# Minibinder mutations against a bacterial NifU-like protein

Target, NifU-like protein: MQDLTDLYQSVILDHNRRPRNRGKLPTANRVAHGENPSCGDQCTVYLRLDGDRIGDISFDGSGCAISQASASLMTLNLKGKTAPEAEAIYADVHHLVTTGKVDENNLSDLAALAGVHQFPARIKCATLGWHAALNALKGDPITATTETHKD

Starting minibinder: EEFEPEPGESVFEFFLRNPSYREKMEEVRREVEEILENRRDELDEDDLIFAHLALNFLRVMLRIRRRREQ

Folding the sequences together gives this model.
Amino acid sequence: MQDLTDLYQSVILDHNRRPRNRGKLPTANRVAHGENPSCGDQCTVYLRLDGDRIGDISFDGSGCAISQASASLMTLNLKGKTAPEAEAIYADVHHLVTTGKVDENNLSDLAALAGVHQFPARIKCATLGWHAALNALKGDPITATTETHKD
Amino acid sequence: EEFEPEPGESVFEFFLRNPSYREKMEEVRREVEEILENRRDELDEDDLIFAHLALNFLRVMLRIRRRREQ
Repeated sequence: MQDLTDLYQSVILDHNRRPRNRGKLPTANRVAHGENPSCGDQCTVYLRLDGDRIGDISFDGSGCAISQASASLMTLNLKGKTAPEAEAIYADVHHLVTTGKVDENNLSDLAALAGVHQFPARIKCATLGWHAALNALKGDPITATTETHKD
Repeated sequence: EEFEPEPGESVFEFFLRNPSYREKMEEVRREVEEILENRRDELDEDDLIFAHLALNFLRVMLRIRRRREQ
């Protein structure tokens, strides 16, 4: 069971065990914090916006394996993107985790999150880091933190 | 691990390009289905969620692979 599980869970497990871009980002000029009070997950996203593009991005926090893996995937997918591009990517992720429908013509490792739709209470886990990232993009440089954490 | 994707390659594309994984994916799909149908009470909440994530992943992969083979 474990070795077979490792074969098909590799995206979520890999990103949970070896999160990409975890930790504070010393060069960050935008920061936002998100919390999911239902499960206690929390995520802080640090990013450096270079002109209109995300030059670098990291996250830190605590929570379930889904929230940590999703935040790790988020950093890989948002690096290099503009804010409108980040919003479009998140709209696709939101659709994916709420419906389970995968765009088979535009595959990505984000599709590993599709099964979350069967667990409505975990959808917030999967979206927490994404919301924090979008809030960081909308906030004031460096002096901005989470403007609201109710959303 | 020796079956990791190349840099920049998605796990979906990695598994799709390796024909030797098709039979393995079918076997794992059947095992996960059996667990969810008959042994659900042996799983805690996280294991249950991971089993559903795995099943969804495998079903998508096998469906895409079958379509591309036509």

The structures and effects described here come from a structural model and are plausible predictions, with no measurement to confirm them.

## F12->T/F15->L/F57->K

The first candidate replaces three binder phenylalanines. In helix 1, F12 lies against target L107, S108 and A111, and F15 against target L7, while F57 in helix 3 has no stable partner.

Predicted affinity falls, and the starting design remains the running best. The model cannot place this candidate on the target with confidence, so its contacts are unknown. Removing so much aromatic surface may weaken the interface or the binder's own core, but no single mutation can be blamed.

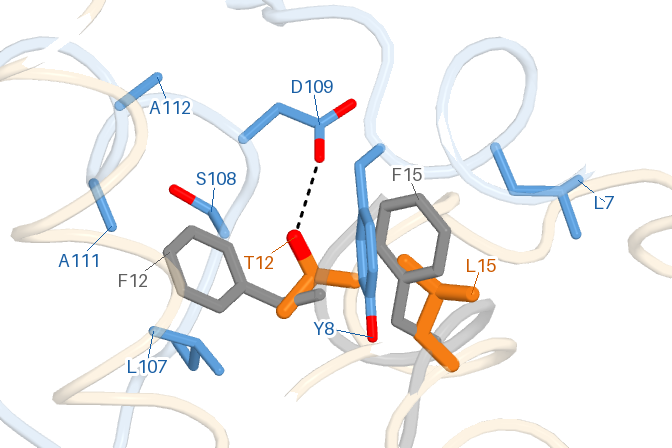
F12->T and F15->L near target L7, L107, S108 and A111, with old side chains in gray, new ones in orange and target residues in blue. Dashes in these pictures mark polar contacts in a single prediction; the description keeps to bonds found in a majority of the models.

## L53->M

Binder L53, in helix 3, rests against target G115 and V116.

Predicted affinity rises, making this the running best. M53 keeps those partners and adds target F119. The binder settles differently, bringing its F12 against target V11 and A112 but drawing its N56 away from target G115. Methionine's longer, unbranched side chain probably follows this nonpolar surface better than leucine.

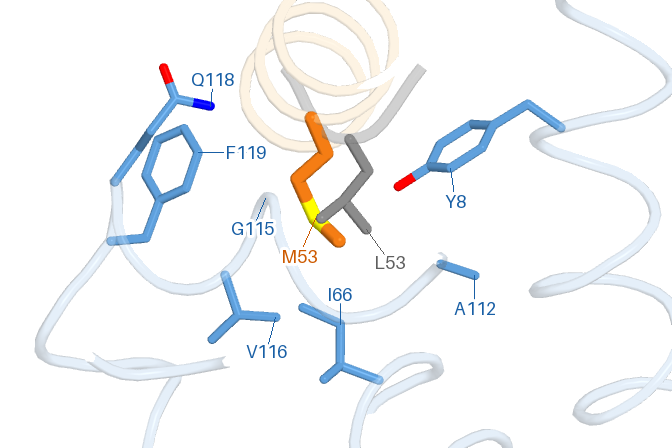
L53->M with target I66, G115, V116 and F119.

## E2->R/I49->V/F50->L

Binder E2 sits in the N-terminal loop without a regular target contact. In helix 3, I49 meets target F119 and R122, and F50 meets target I12, A65 and I66.

The combination raises predicted affinity, and all three mutations are carried forward. R2 still has no lasting partner, V49 retains only target F119, and L50 only target A65, while binder M53 now reaches target I66. Smaller side chains may let helix 3 seat more comfortably, although their effect cannot be separated from the charge reversal at position 2.

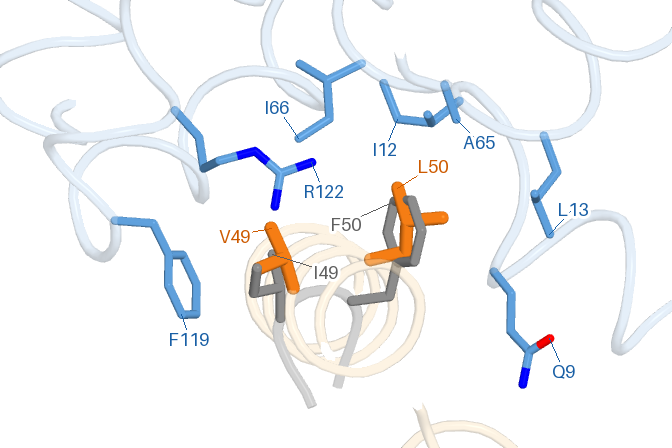
F50->L and I49->V with target I12, A65, I66, F119 and R122.

## L16->F

Binder L16, in helix 1, only grazes target L107.

Predicted affinity is essentially unchanged, and the running best stands. F16 finds no consistent partner, though the binder moves and its R39 forms a salt bridge with target D3. The position seems too peripheral for a larger ring to help.

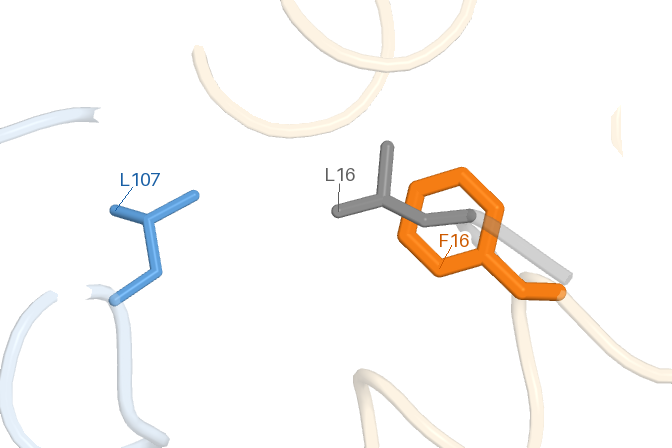
L16->F beside target L107.

## F12->L/E45->I/N56->D

Binder F12 contacts target L107, S108 and A111, and its backbone hydrogen-bonds to target D109. In helix 3, E45 brushes target R122 and N56 lies against target G115.

With predicted affinity about level, the candidate is set aside. L12 loses only A111, and I45 and D56 keep their predecessors' contacts. The binder repositions, parting its V60 from target V102. These sites appear tolerant, though opposing effects could be cancelling.

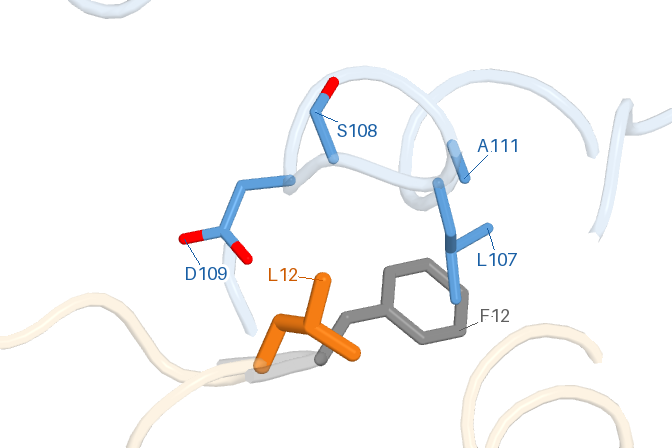
F12->L with target L107, S108, D109 and A111.

## V11->Y

Binder V11, in helix 1, touches target V11 and D109 and makes a backbone hydrogen bond to the latter.

Predicted affinity rises sharply, and Y11 joins the running best. The tyrosine preserves the backbone bond and spreads across target Q9, S10, V11 and D14. As the binder reorients, I35 in helix 2 gains target L7 and Y8, and binder R39 gains target L4. The ring probably covers a partly polar patch beyond valine's reach, and the closer engagement of helix 2 may add to the benefit.

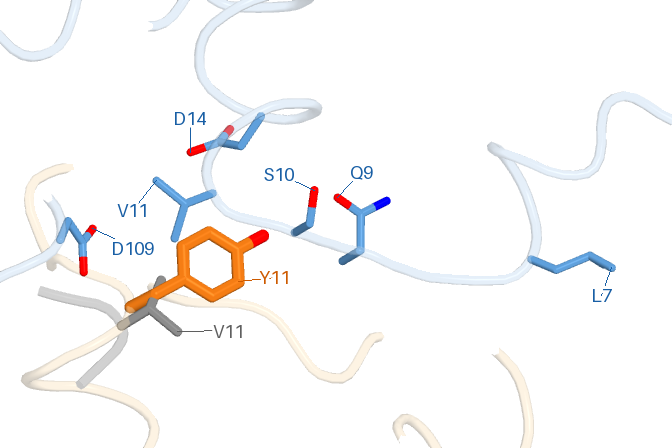
V11->Y with target Q9, S10, V11, D14 and D109.

## R39->V

Binder R39, in helix 2, hydrogen-bonds to target Q2 and leans on target L4.

This mutation lowers predicted affinity and is not kept. V39 loses both interactions, and binder E42 and D47 separate from target L4 and T5, respectively. Arginine's long stem and polar tip likely help hold the target's N-terminus, which a short nonpolar side chain cannot do.

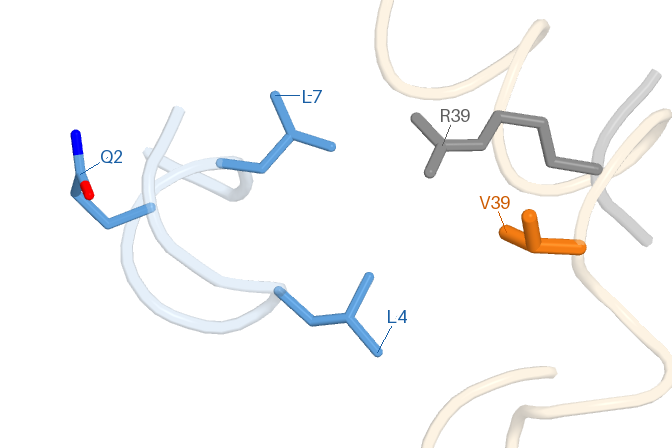
R39->V with target Q2, L4 and L7.

## V49->L/L50->F/A54->F

Three helix 3 side chains grow in this candidate. In the running best, V49 contacts target F119, L50 contacts target I12 and A65, and A54 contacts target Y8.

Predicted affinity falls steeply, so none is retained. Each gains target partners: I66 and R122 for L49, L13 for F50, and S10 for F54. However, binder V32 and I35 lose target Y8, and I35 also loses target L7. The added bulk may crowd helix 2 away from the target, though this candidate alone cannot show which mutation is responsible.

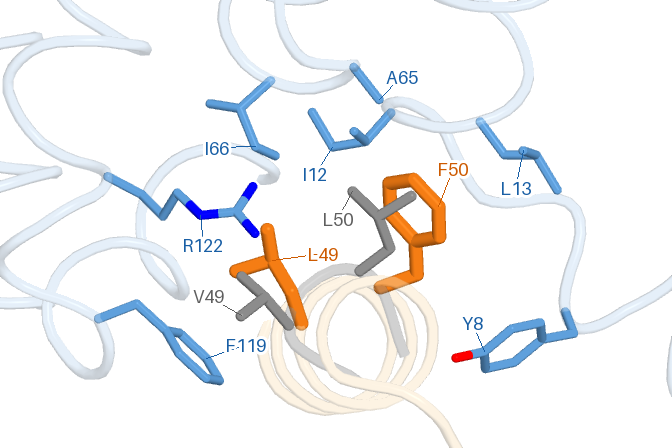
L50->F and V49->L with target I12, L13, A65, I66, F119 and R122.

## I35->N/M53->Y/F57->R

Binder I35 covers target L4, L7 and Y8. M53 nestles among target I12, I66, L113, G115 and V116, and F57 now lies against target V11, A111 and A112.

There is a large fall in predicted affinity, and the running best is retained. The binder is displaced, N35 has no dependable contact, and Y53 meets only target I66, A112 and L113. R57 keeps target A112, hydrogen-bonds to the backbone of target V11 and forms salt bridges with target D14 and D109. These polar gains apparently cannot repay the lost hydrophobic fit across the three sites.

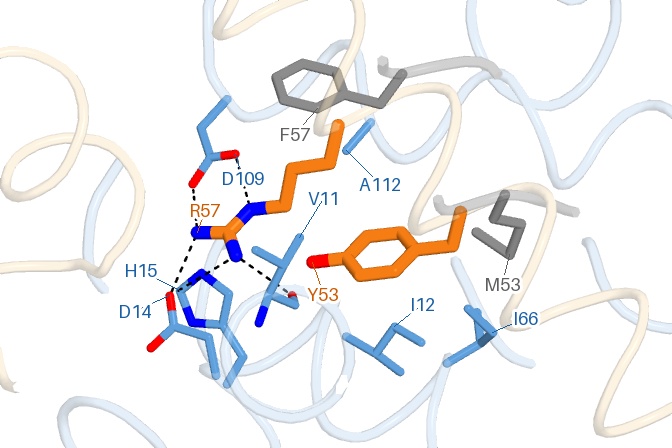
M53->Y and F57->R with target V11, I12, D14, I66, D109 and A112.

## V60->Q

Binder V60, in helix 3, sits against V102 in a target loop.

Predicted affinity falls, and valine stays. Q60 still touches target V102, so the contacts do not explain the result. One possibility is that its amide is partly shielded from water without a hydrogen bond in return.

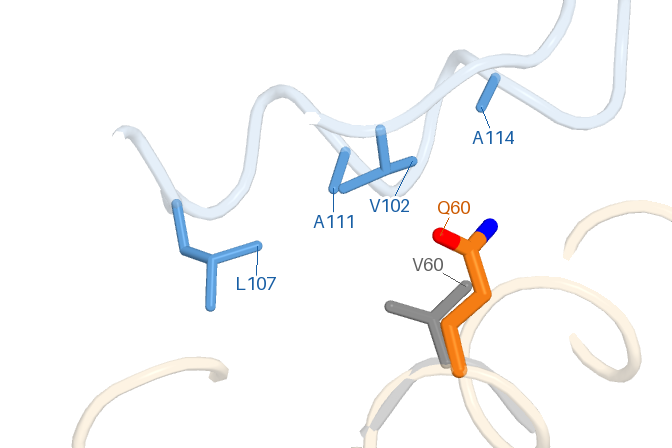
V60->Q with target V102, L107, A111 and A114.

## H52->Y

Binder H52, in helix 3, adjoins target Q118 and F119.

Predicted affinity holds roughly steady, leaving the running best in place. Y52 keeps target F119 but loses Q118, and binder E45 gains a salt bridge with target R122. Either ring seems adequate beside F119.

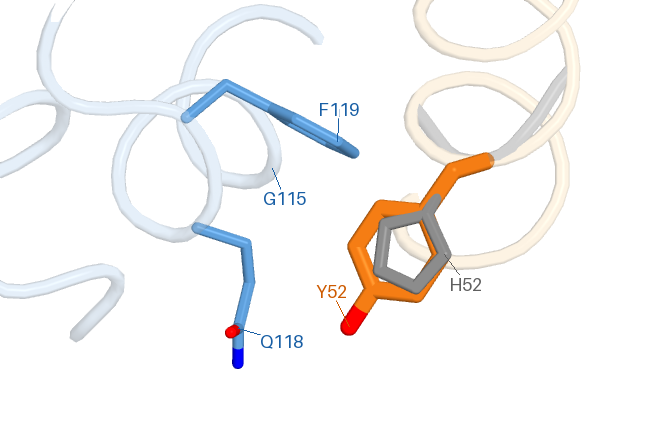
H52->Y with target G115, Q118 and F119.

## A51->Y/H52->T/F57->L

All three sites lie in helix 3. The backbone of A51 hydrogen-bonds to target Y8, H52 meets target Q118 and F119, and F57 meets target V11, A111 and A112.

Together the mutations cause a steep fall in predicted affinity and are discarded. Y51 touches target L4 but loses the bond to Y8, T52 loses target Q118, and L57 loses target V11. The binder also moves, breaking the backbone bond from its F12 to target D109. Crowding at 51 and reduced coverage at 52 and 57 could each contribute.

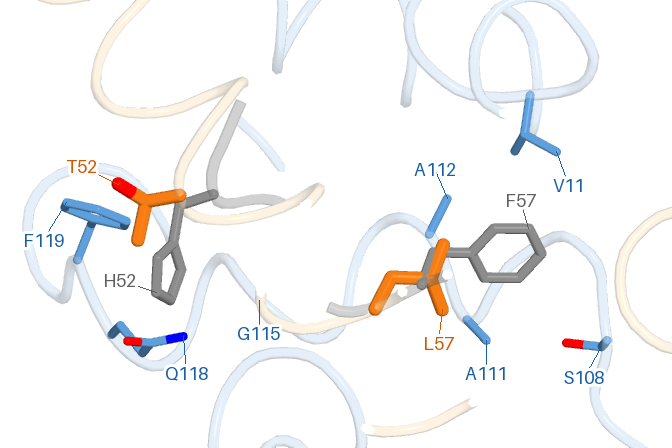
F57->L and H52->T with target V11, A111, A112, Q118 and F119.

## A54->F

This mutation now appears alone, replacing the binder methyl group that faces target Y8.

Predicted affinity falls sharply, and alanine is kept. F54 touches target Y8 and S10, but binder R39 and E42 both lose target L4. The ring probably needs more room than the site offers, disturbing the target's N-terminal segment. It could therefore account for much of the loss with V49->L/L50->F/A54->F.

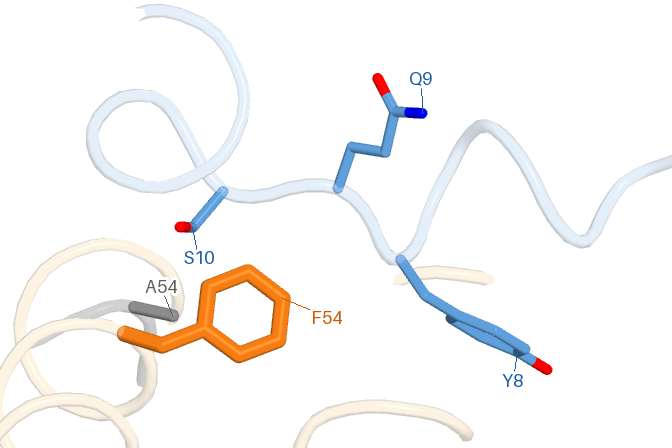
A54->F with target Y8, Q9 and S10.

## F3->Y

Binder F3, in the N-terminal loop, makes only glancing contact with target Q9.

The added hydroxyl lowers predicted affinity, so the running best is unchanged. Y3 remains just as marginal, while binder I35 loses target Y8 and binder R39 and E42 lose target L4. The local contacts offer no explanation for these distant losses.

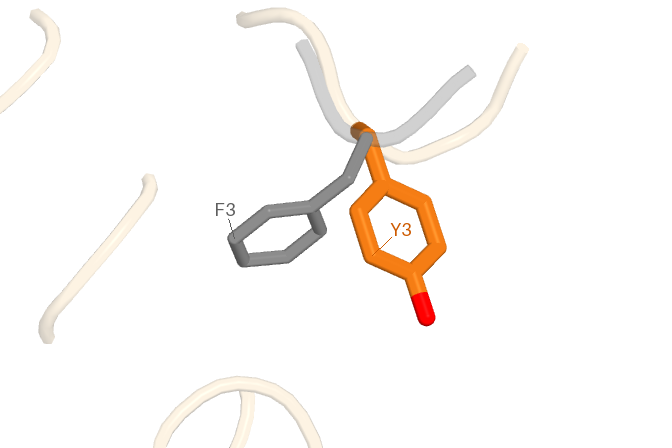
F3->Y, with no target residue near enough to be drawn.

## F12->M

Binder F12 in the running best lies against target L107 and S108, with its backbone bonded to target D109.

Predicted affinity changes little, and phenylalanine stays. M12 preserves all of these interactions, and binder M61 gains target L107. Together with the earlier leucine variant, this suggests that a sizeable nonpolar side chain suffices here, aromatic or not.

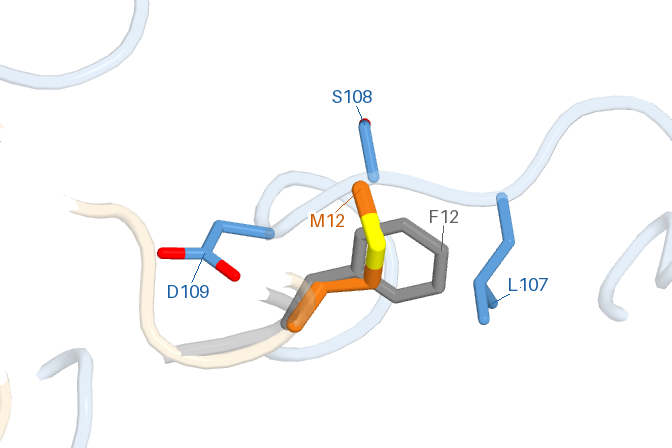
F12->M with target L107, S108 and D109.

## K24->E

Binder K24, in helix 2, has no persistent contact with the target.

Reversing its charge brings a large fall in predicted affinity, and lysine is retained. E24 is equally unengaged, yet binder Y11, I35 and R39 lose target S10, Y8 and L4, respectively. Direct contacts do not reveal the cause, which might involve long-range electrostatics or charge pairing within the binder.

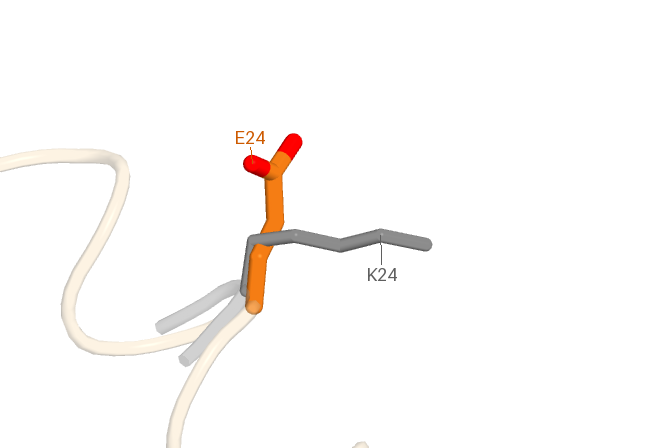
K24->E, with no target residue close enough to show.

## A54->I

A branched aliphatic side chain replaces binder A54, which rests on target Y8.

Predicted affinity falls, though less than with phenylalanine, and the candidate is dropped. I54 reaches target L4, Y8 and S10, but binder V32 and I35 lose target Y8, and I35 loses target L7. Both substitutions at 54 suggest that extra volume disrupts the grip of helix 2.

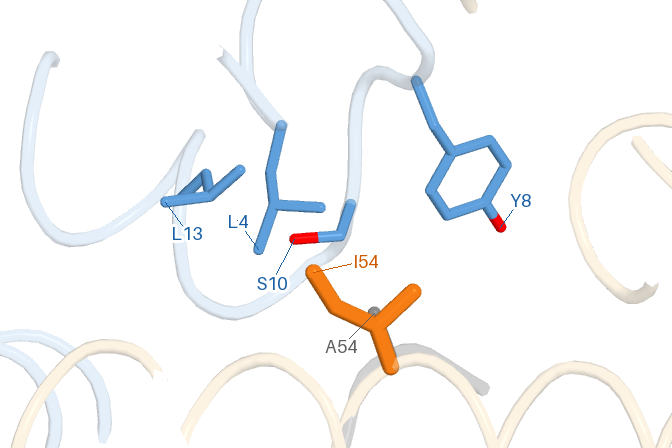
A54->I with target L4, Y8, S10 and L13.

## Y11->V/F12->H/V60->W

Binder Y11 spans target Q9, S10, V11 and D14, F12 contacts target L107 and S108, and V60 contacts target V102.

Predicted affinity falls a long way, and the running best is kept. Both backbone bonds to target D109 survive, but binder V11 retains only target V11, and H12 loses L107 and S108. W60 adds target A111, while helix 2 of the repositioned binder loses contacts with target L7 and Y8. Undoing the favorable V11->Y mutation is a likely contributor, although the other two may share the cost.

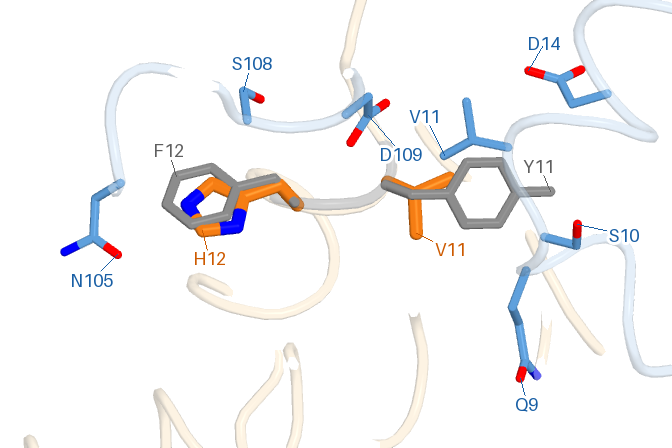
Y11->V and F12->H with target Q9, S10, V11, D14, S108 and D109.

## Final design and the target's preferences

The best design overall carries E2->R/V11->Y/I49->V/F50->L/L53->M. Its modelled interface is confident, and its predicted affinity is far above that of the start.

Final minibinder: ERFEPEPGESYFEFFLRNPSYREKMEEVRREVEEILENRRDELDEDDLVLAHMALNFLRVMLRIRRRREQ

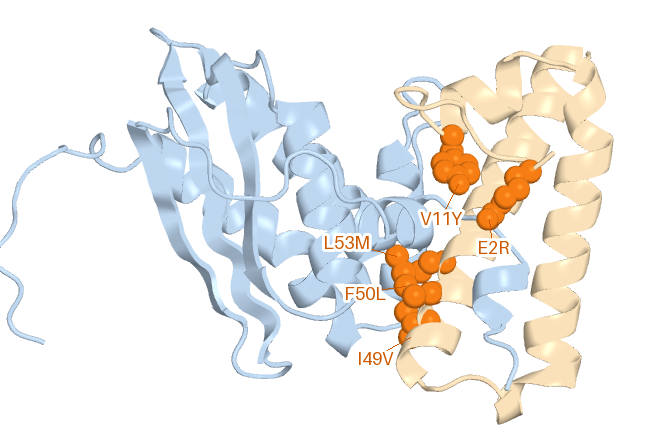
The final complex, with the target in pale blue, the binder in pale orange and side chains that differ from the start as orange spheres.

The predictions favor a hydrophobic center on binder helix 3, with flexible methionine at 53 among target I12, I66, L113, G115 and V116. Phenylalanine at 57 covers target V11, A111 and A112, although it is never varied alone. Valine at 49 and leucine at 50, adopted together, meet target F119 and I12/A65. Position 54 is best kept small beside target Y8, position 60 prefers valine to glutamine, and 52 accepts histidine or tyrosine. Salt bridges from binder D46 to target R122, and from binder R63 and R67 to target E104, flank this center but are untested.

On helix 1, the model favors tyrosine at 11 across target Q9 to V11 and D14, and a sizeable nonpolar residue at 12 against target L107, with both backbones bonded to target D109. On helix 2, it favors nonpolar V32 and I35 around target Y8, and a long, polar R39 reaching target Q2 and L4.

The predictions argue against added bulk at 54, a short side chain at 39, and replacing several hydrophobic contact residues with polar ones at once. K24->E and F3->Y are also disfavored despite making little or no target contact. New contacts alone are a poor guide, since many candidates that gain them also loosen the hold on target L4, L7 or Y8 and fall in predicted affinity.